The target is a GGDEF domain-containing protein from Acinetobacter, and the sequence used here may be just one domain of it. Its binding site is a largely hydrophobic surface of helices and strands, bordered by charged and polar residues.

Target sequence: MGNRRFFFTQTENLLRENLVKSMSIIVLDIDHFKKMNDQYGHYIGDVLLQSFATTVKSNLREQDLFARMGGEEFVVVLNNTTEIESQIIAKRICRAVATSKTQVAHAVLSMTVSLGVVHQVLPTQNSLQSLLNRADRALYQAKTLGRNQVQLAS

Starting 70-residue minibinder: MYLEPGGGDPERQLAILILMNAAIRMREQAKTPEERRKAEEMLRLAKRAFETDDPDEAERLMRQVAEVAQ

Backbone model:
Amino acid sequence: MGNRRFFFTQTENLLRENLVKSMSIIVLDIDHFKKMNDQYGHYIGDVLLQSFATTVKSNLREQDLFARMGGEEFVVVLNNTTEIESQIIAKRICRAVATSKTQVAHAVLSMTVSLGVVHQVLPTQNSLQSLLNRADRALYQAKTLGRNQVQLAS
Amino acid sequence: MYLEPGGGDPERQLAILILMNAAIRMREQAKTPEERRKAEEMLRLAKRAFETDDPDEAERLMRQVAEVAQ
């Protein structure tokens, strides 16, 4: 409750005070990335991560935030977007990753990504944790339904 | 903007990212040089808080963000 509550409280206060009318969070997970590391080794895995990040970044605006959160897990926070715009952006990223090619030595490799999207009209009494949980559930659904797709949180 | 976290709790990292997003919006909407400098300082501090692997530094920096925001 202590330090974690502090960060959430400060962020929630800033959102209320600064006329942020909505936000969207996209959680992303590279499909089968552990298998690719196991097959090609960590050096090529790192090249794939860099290629992935470059592809995602090229489909975002300068003001959009894109961060790695774990090995193959990433988050996008979209500034000043509608729910429909967020869905369009997420689907564009999904397609861009699926059609990208990464040249490594004598092979051309490709990958796909699963995405969960949450959009929230502000102000809200929902916690930031609940928004993340909703996005994570949508991501899990994307994986369960066959990967390489976008799912929207309910 | 692409970011690598310093470490720590994923939920803390997300909160800082959302705060950075709000600071960017404040910078875009700033009507005076003072408002712009305030938003830029908030963004600078929050970015450091996201990137540090020291949880005490992260908390100190976020307290500074709150002070600047007022």

The binder began with a short strand paired along the target's Phe66 and Arg68. Its first helix lay across the site, and its third reached the target's Phe6 and Phe7. Each design added binder mutations to the current lead, initially this starting sequence. All structures and binding effects described here came from computation, with none measured.

The first design made Met1→Leu in the binder's strand, where methionine rested against the target's Leu65 and formed backbone hydrogen bonds with Glu62, Asp64 and Phe66. It scored below the starting sequence. Leucine kept all those contacts, so they do not explain the drop.

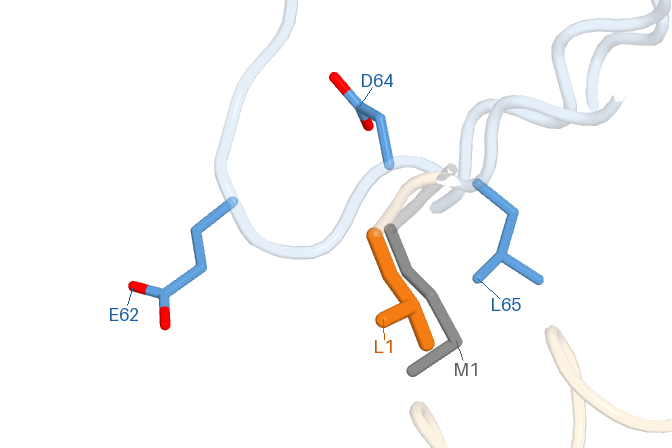
Met1→Leu beside Glu62, Asp64 and Leu65, with the old side chain in gray, the new one in orange and target residues in blue. Each close-up shows one of several predicted models, with close polar atoms joined by dashes; the description keeps to bonds found in a majority of the models.

Leu19→Gln changed a first-helix residue that lay against the target's Thr11 and Leu14. The mutation was predicted to impair binding severely, and the binder could no longer be placed reliably. A long polar side chain probably suited this snug, mostly nonpolar spot poorly.

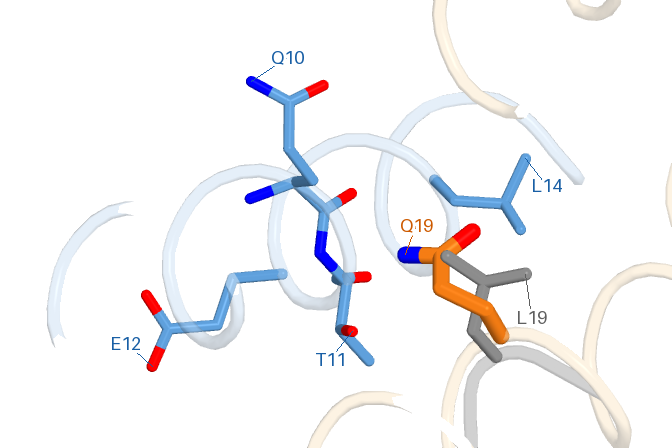
Leu19→Gln, overlaid on the earlier pose, near the target's Thr11 and Leu14.

Farther along that helix, Ile24→Val shortened a side chain touching the target's Gln63 and Leu65. The modelled interaction got weaker. Valine still reached Gln63 but lost Leu65, suggesting that isoleucine's extra carbon supplied useful hydrophobic contact.

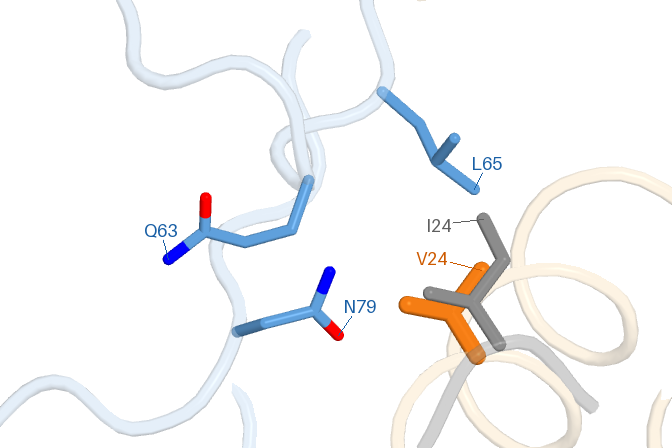
Ile24→Val with the target's Gln63, Leu65 and Asn79.

Met20→Val replaced a first-helix residue that only grazed the target's Leu65. This design scored below the current lead. Valine made fuller contact with Leu65, but the binder's Ile24 lost that partner, Leu19 lost Thr11 and Gln13 lost Met69. Those losses may have outweighed several gains elsewhere.

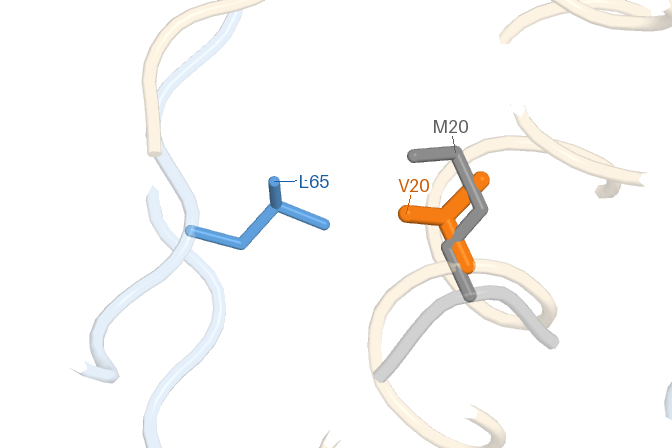
Met20→Val next to the target's Leu65.

The next design combined Pro10→Ser and Leu19→Arg in the first helix with Ala66→Val in the third. Pro10 and Ala66 had only brushed the target's Met69 and Gln10, respectively, while Leu19 met Thr11 and Leu14. Predicted binding fell sharply, leaving no dependable model of the complex. Arginine at 19 was a plausible culprit, given the glutamine result, but its effect was not isolated.

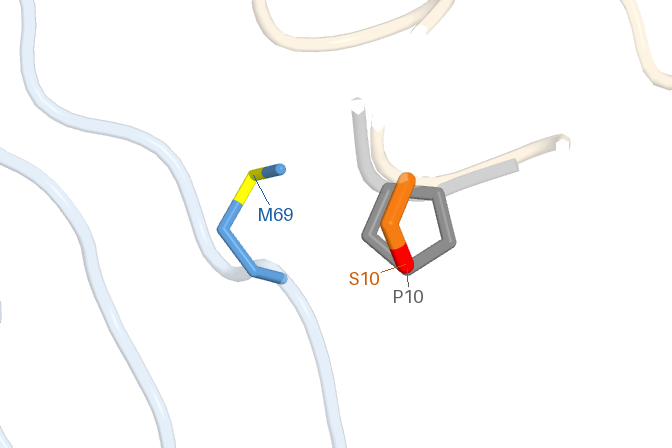
Pro10→Ser, overlaid on the earlier pose, near the target's Met69.

In the third helix, Met62→His altered a residue nestled against the target's Phe6 and Phe7. The design scored far below the current lead, and its position on the target was uncertain. Flexible, nonpolar methionine likely fitted those aromatic rings in a way that rigid, polar histidine could not.

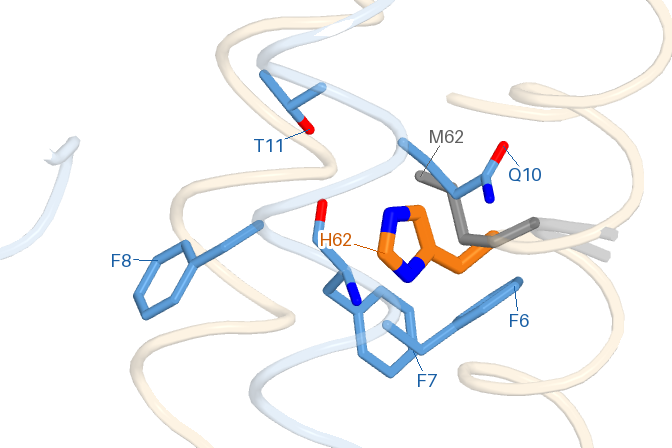
Met62→His, overlaid on the earlier pose, by the target's Phe6, Phe7 and Gln10.

Arg25→Val swapped a first-helix residue that touched the target's Val20 and hydrogen-bonded to Asn79 and Asn80. It was predicted to improve binding and became the current lead. Valine sat against the target's Val20 and Asn79, while the binder's Asn21 gained a hydrogen bond to Asn79. A compact hydrophobic group may have fitted this edge better than a long, charged one.

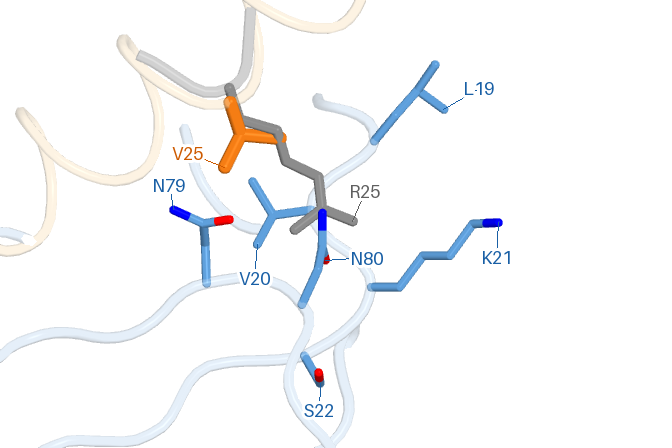
Arg25→Val among the target's Val20, Asn79 and Asn80.

Ala15→Ser added a hydroxyl where the first helix met the target's Phe7 and Phe8 and made a backbone hydrogen bond with Thr11. The modelled interaction barely changed, and alanine stayed. Serine preserved the same contacts, presumably because it was nearly as small.

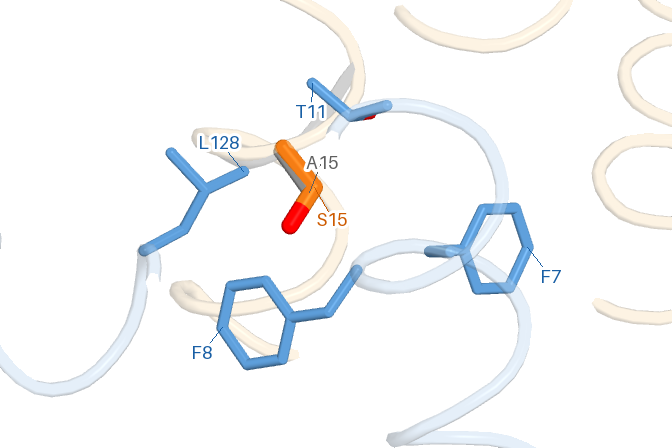
Ala15→Ser beside the target's Phe7, Phe8 and Thr11.

Near the start of that helix, Glu11→Thr removed a carboxylate that formed a salt bridge with the target's Arg4 and a hydrogen bond with Gln129. The design scored about level with the current lead and was set aside. Threonine lost both bonds but still touched Arg4 and Phe8, so those bonds apparently contributed little overall.

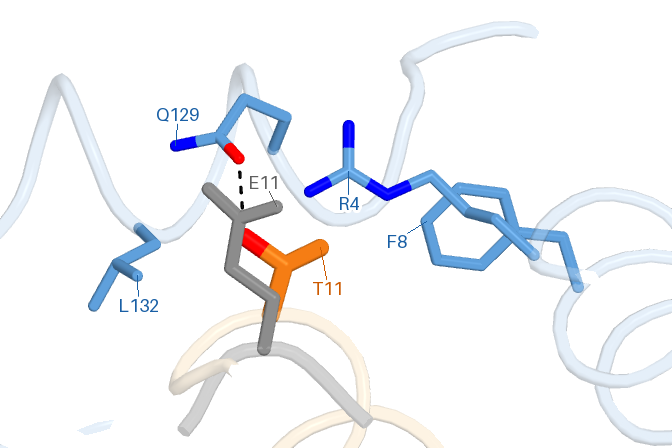
Glu11→Thr with the target's Arg4, Phe8 and Gln129.

Tyr2→Phe, Asn21→Gln and Arg63→Lys came together. In the strand, Tyr2 lay among the target's Ala53, Phe66, Ala67, Arg68 and Phe74. First-helix Asn21 contacted Val77 and Asn79, and third-helix Arg63 touched Phe6. The combination was predicted to impair binding. All three replacements kept those partners, and glutamine added a hydrogen bond to the backbone of the target's Leu65. The binder's Met20 lost Leu65, but no single cause stood out.

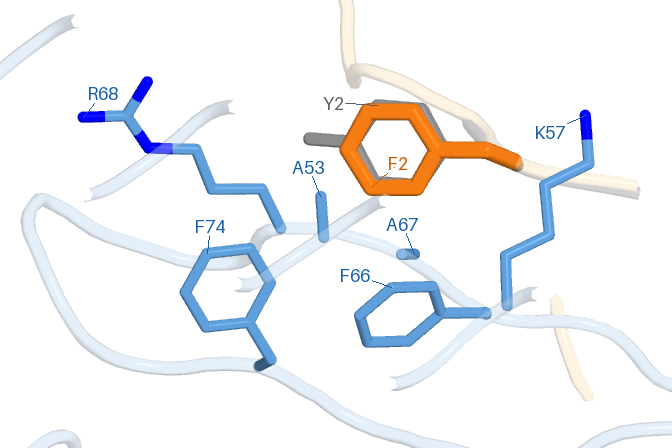
Tyr2→Phe among the target's Ala53, Phe66, Arg68 and Phe74.

Another design joined Met1→Val and Tyr2→Phe in the strand with Asp9→Met in the following loop. Met1 and Tyr2 had the partners already described, and Asp9 formed a salt bridge with the target's Arg4. The modelled interaction weakened. Valine lost the Leu65 contact and the backbone bond to Glu62, while methionine touched Arg4 without pairing with its charge. Either loss could have mattered, as could the missing tyrosine hydroxyl, shared with the previous design.

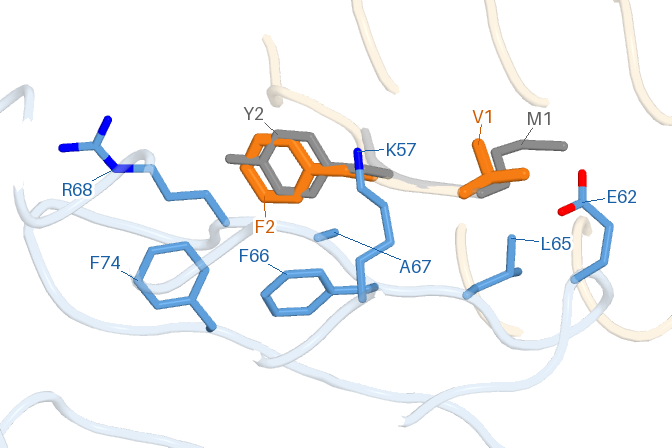
Tyr2→Phe and Met1→Val near the target's Glu62, Leu65, Phe66 and Phe74.

Glu59→Pro changed a third-helix residue resting on the target's Phe6. Predicted binding was essentially unchanged, so glutamate remained. Proline touched Phe7 instead, perhaps trading one modest contact for another.

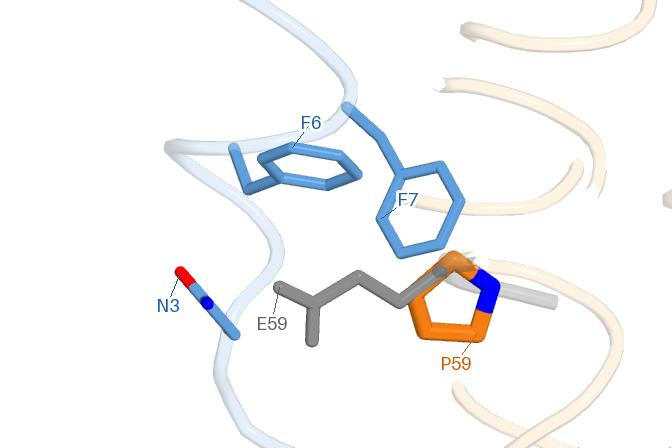
Glu59→Pro beside the target's Phe6 and Phe7.

Glu4→Met, Glu11→Ala and Glu59→Leu removed three negative charges at once. Glu4, in the loop, had formed a salt bridge with the target's Arg68, Glu11 had one with Arg4, and Glu59 had touched Phe6. The design scored about the same as the current lead and was not kept. Methionine still met Arg68, alanine touched Phe8, and leucine reached Asn3 and Phe6. The two salt bridges seemed dispensable, though nonpolar contacts may have offset their loss.

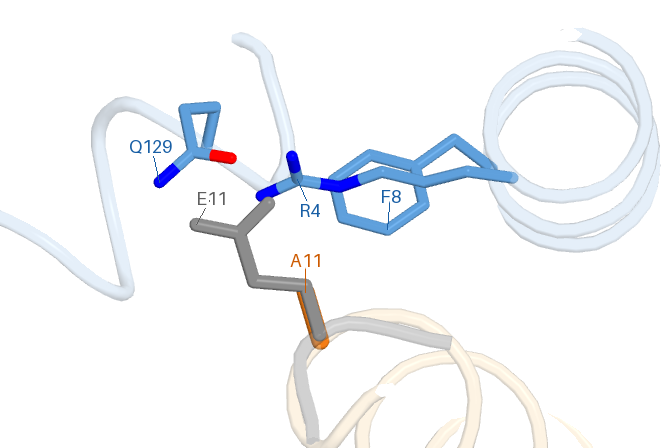
Glu11→Ala with the target's Arg4, Phe8 and Gln129.

Pro10→Arg put a long, positive side chain at the start of the first helix, where proline had skimmed the target's Met69. The modelled interaction got stronger, making this the current lead. Arginine formed salt bridges with the target's Glu73 and Asp136, and probably helped by engaging an acidic patch beyond proline's reach.

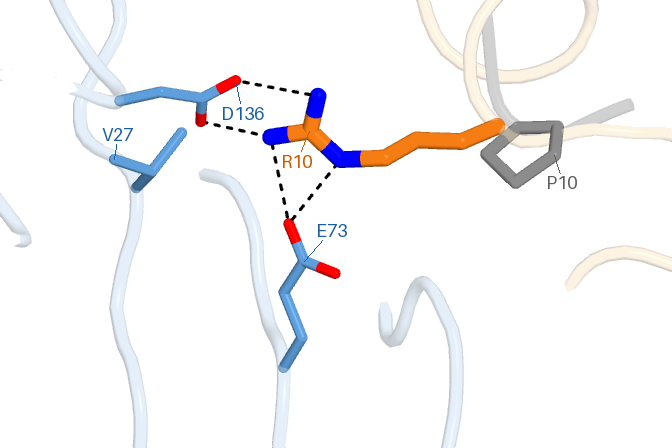
Pro10→Arg with the target's Val27, Glu73 and Asp136.

Arg12→Val, Leu19→Ala and Glu28→Asn all fell in the first helix. Arg12 had touched the target's Phe7, Leu19 had met Thr11 and Leu14, and Glu28 had no consistent partner. The trio scored above the current lead and replaced it. Valine contacted Arg4 and Phe7, alanine kept only Thr11, and asparagine grazed Gln63. The binder's Val65 now reached the target's Leu14, though Met42 no longer did.

Removing a positive charge near the target's Arg4 may have helped, but no mutation could be credited alone. Position 19 evidently could accept a small nonpolar residue in this setting, suggesting that the earlier trouble came from long polar side chains.

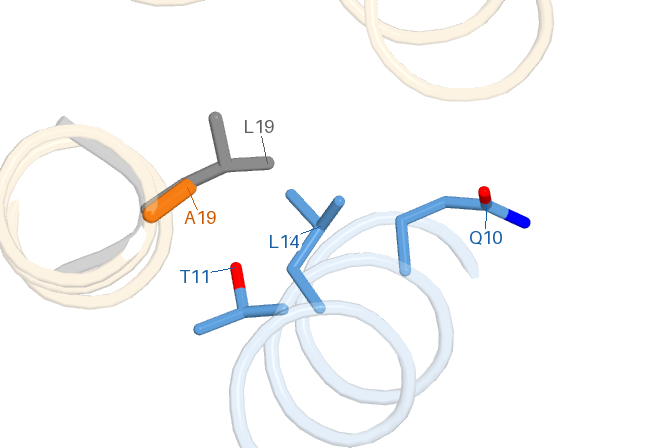
Leu19→Ala beside the target's Gln10, Thr11 and Leu14.

Ile24→Asp introduced a charge where the first helix leaned on the target's Leu65. It was predicted to impair binding, and isoleucine stayed. Aspartate made only glancing contact with Gln63, and the binder's Met20 lost Leu65 too. As with valine, giving up that hydrophobic contact was the likely cost.

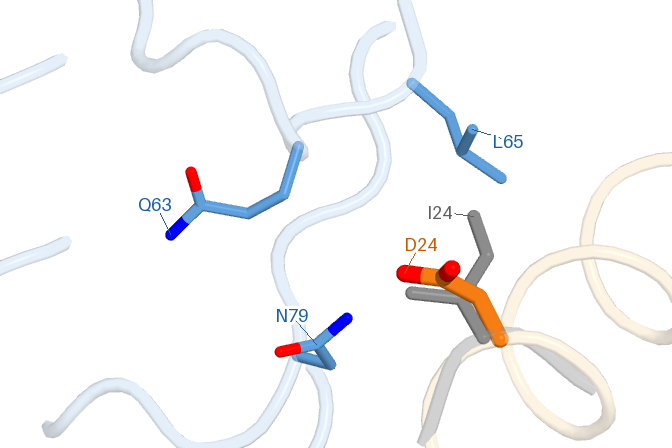
Ile24→Asp near the target's Gln63, Leu65 and Asn79.

The best design overall carried Pro10→Arg, Arg12→Val, Leu19→Ala, Arg25→Val and Glu28→Asn. It scored far above the starting sequence, with a confidently predicted interface.

Final sequence: MYLEPGGGDREVQLAILIAMNAAIVMRNQAKTPEERRKAEEMLRLAKRAFETDDPDEAERLMRQVAEVAQ

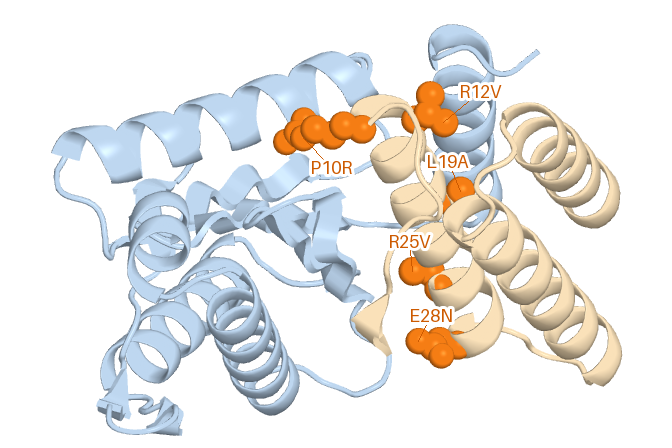
The final complex, with the target in pale blue, the binder in pale orange and side chains that differ from the start as orange spheres.

Against this target, the predictions favor a paired strand beside a largely hydrophobic helix face. Binder residues 1 to 3 supplied the backbone pairing, with Met1 and Tyr2 worth keeping. The binder's Leu14, Leu17 and Ile18 covered the central nonpolar surface, although they were never varied. Position 24 did best with isoleucine reaching the target's Leu65, and position 62 with methionine against Phe6 and Phe7.

At the edges, the models favor arginine at binder position 10, facing the target's Glu73 and Asp136, and compact valine at 25. Valine at 12, alanine at 19 and asparagine at 28 have support only as a group. Position 15 accepted either small residue tried, and 11 and 59 were tolerant. The predictions argue against long polar side chains at 19, histidine at 62, valine at 20, leucine at 1, and a shorter or charged residue at 24.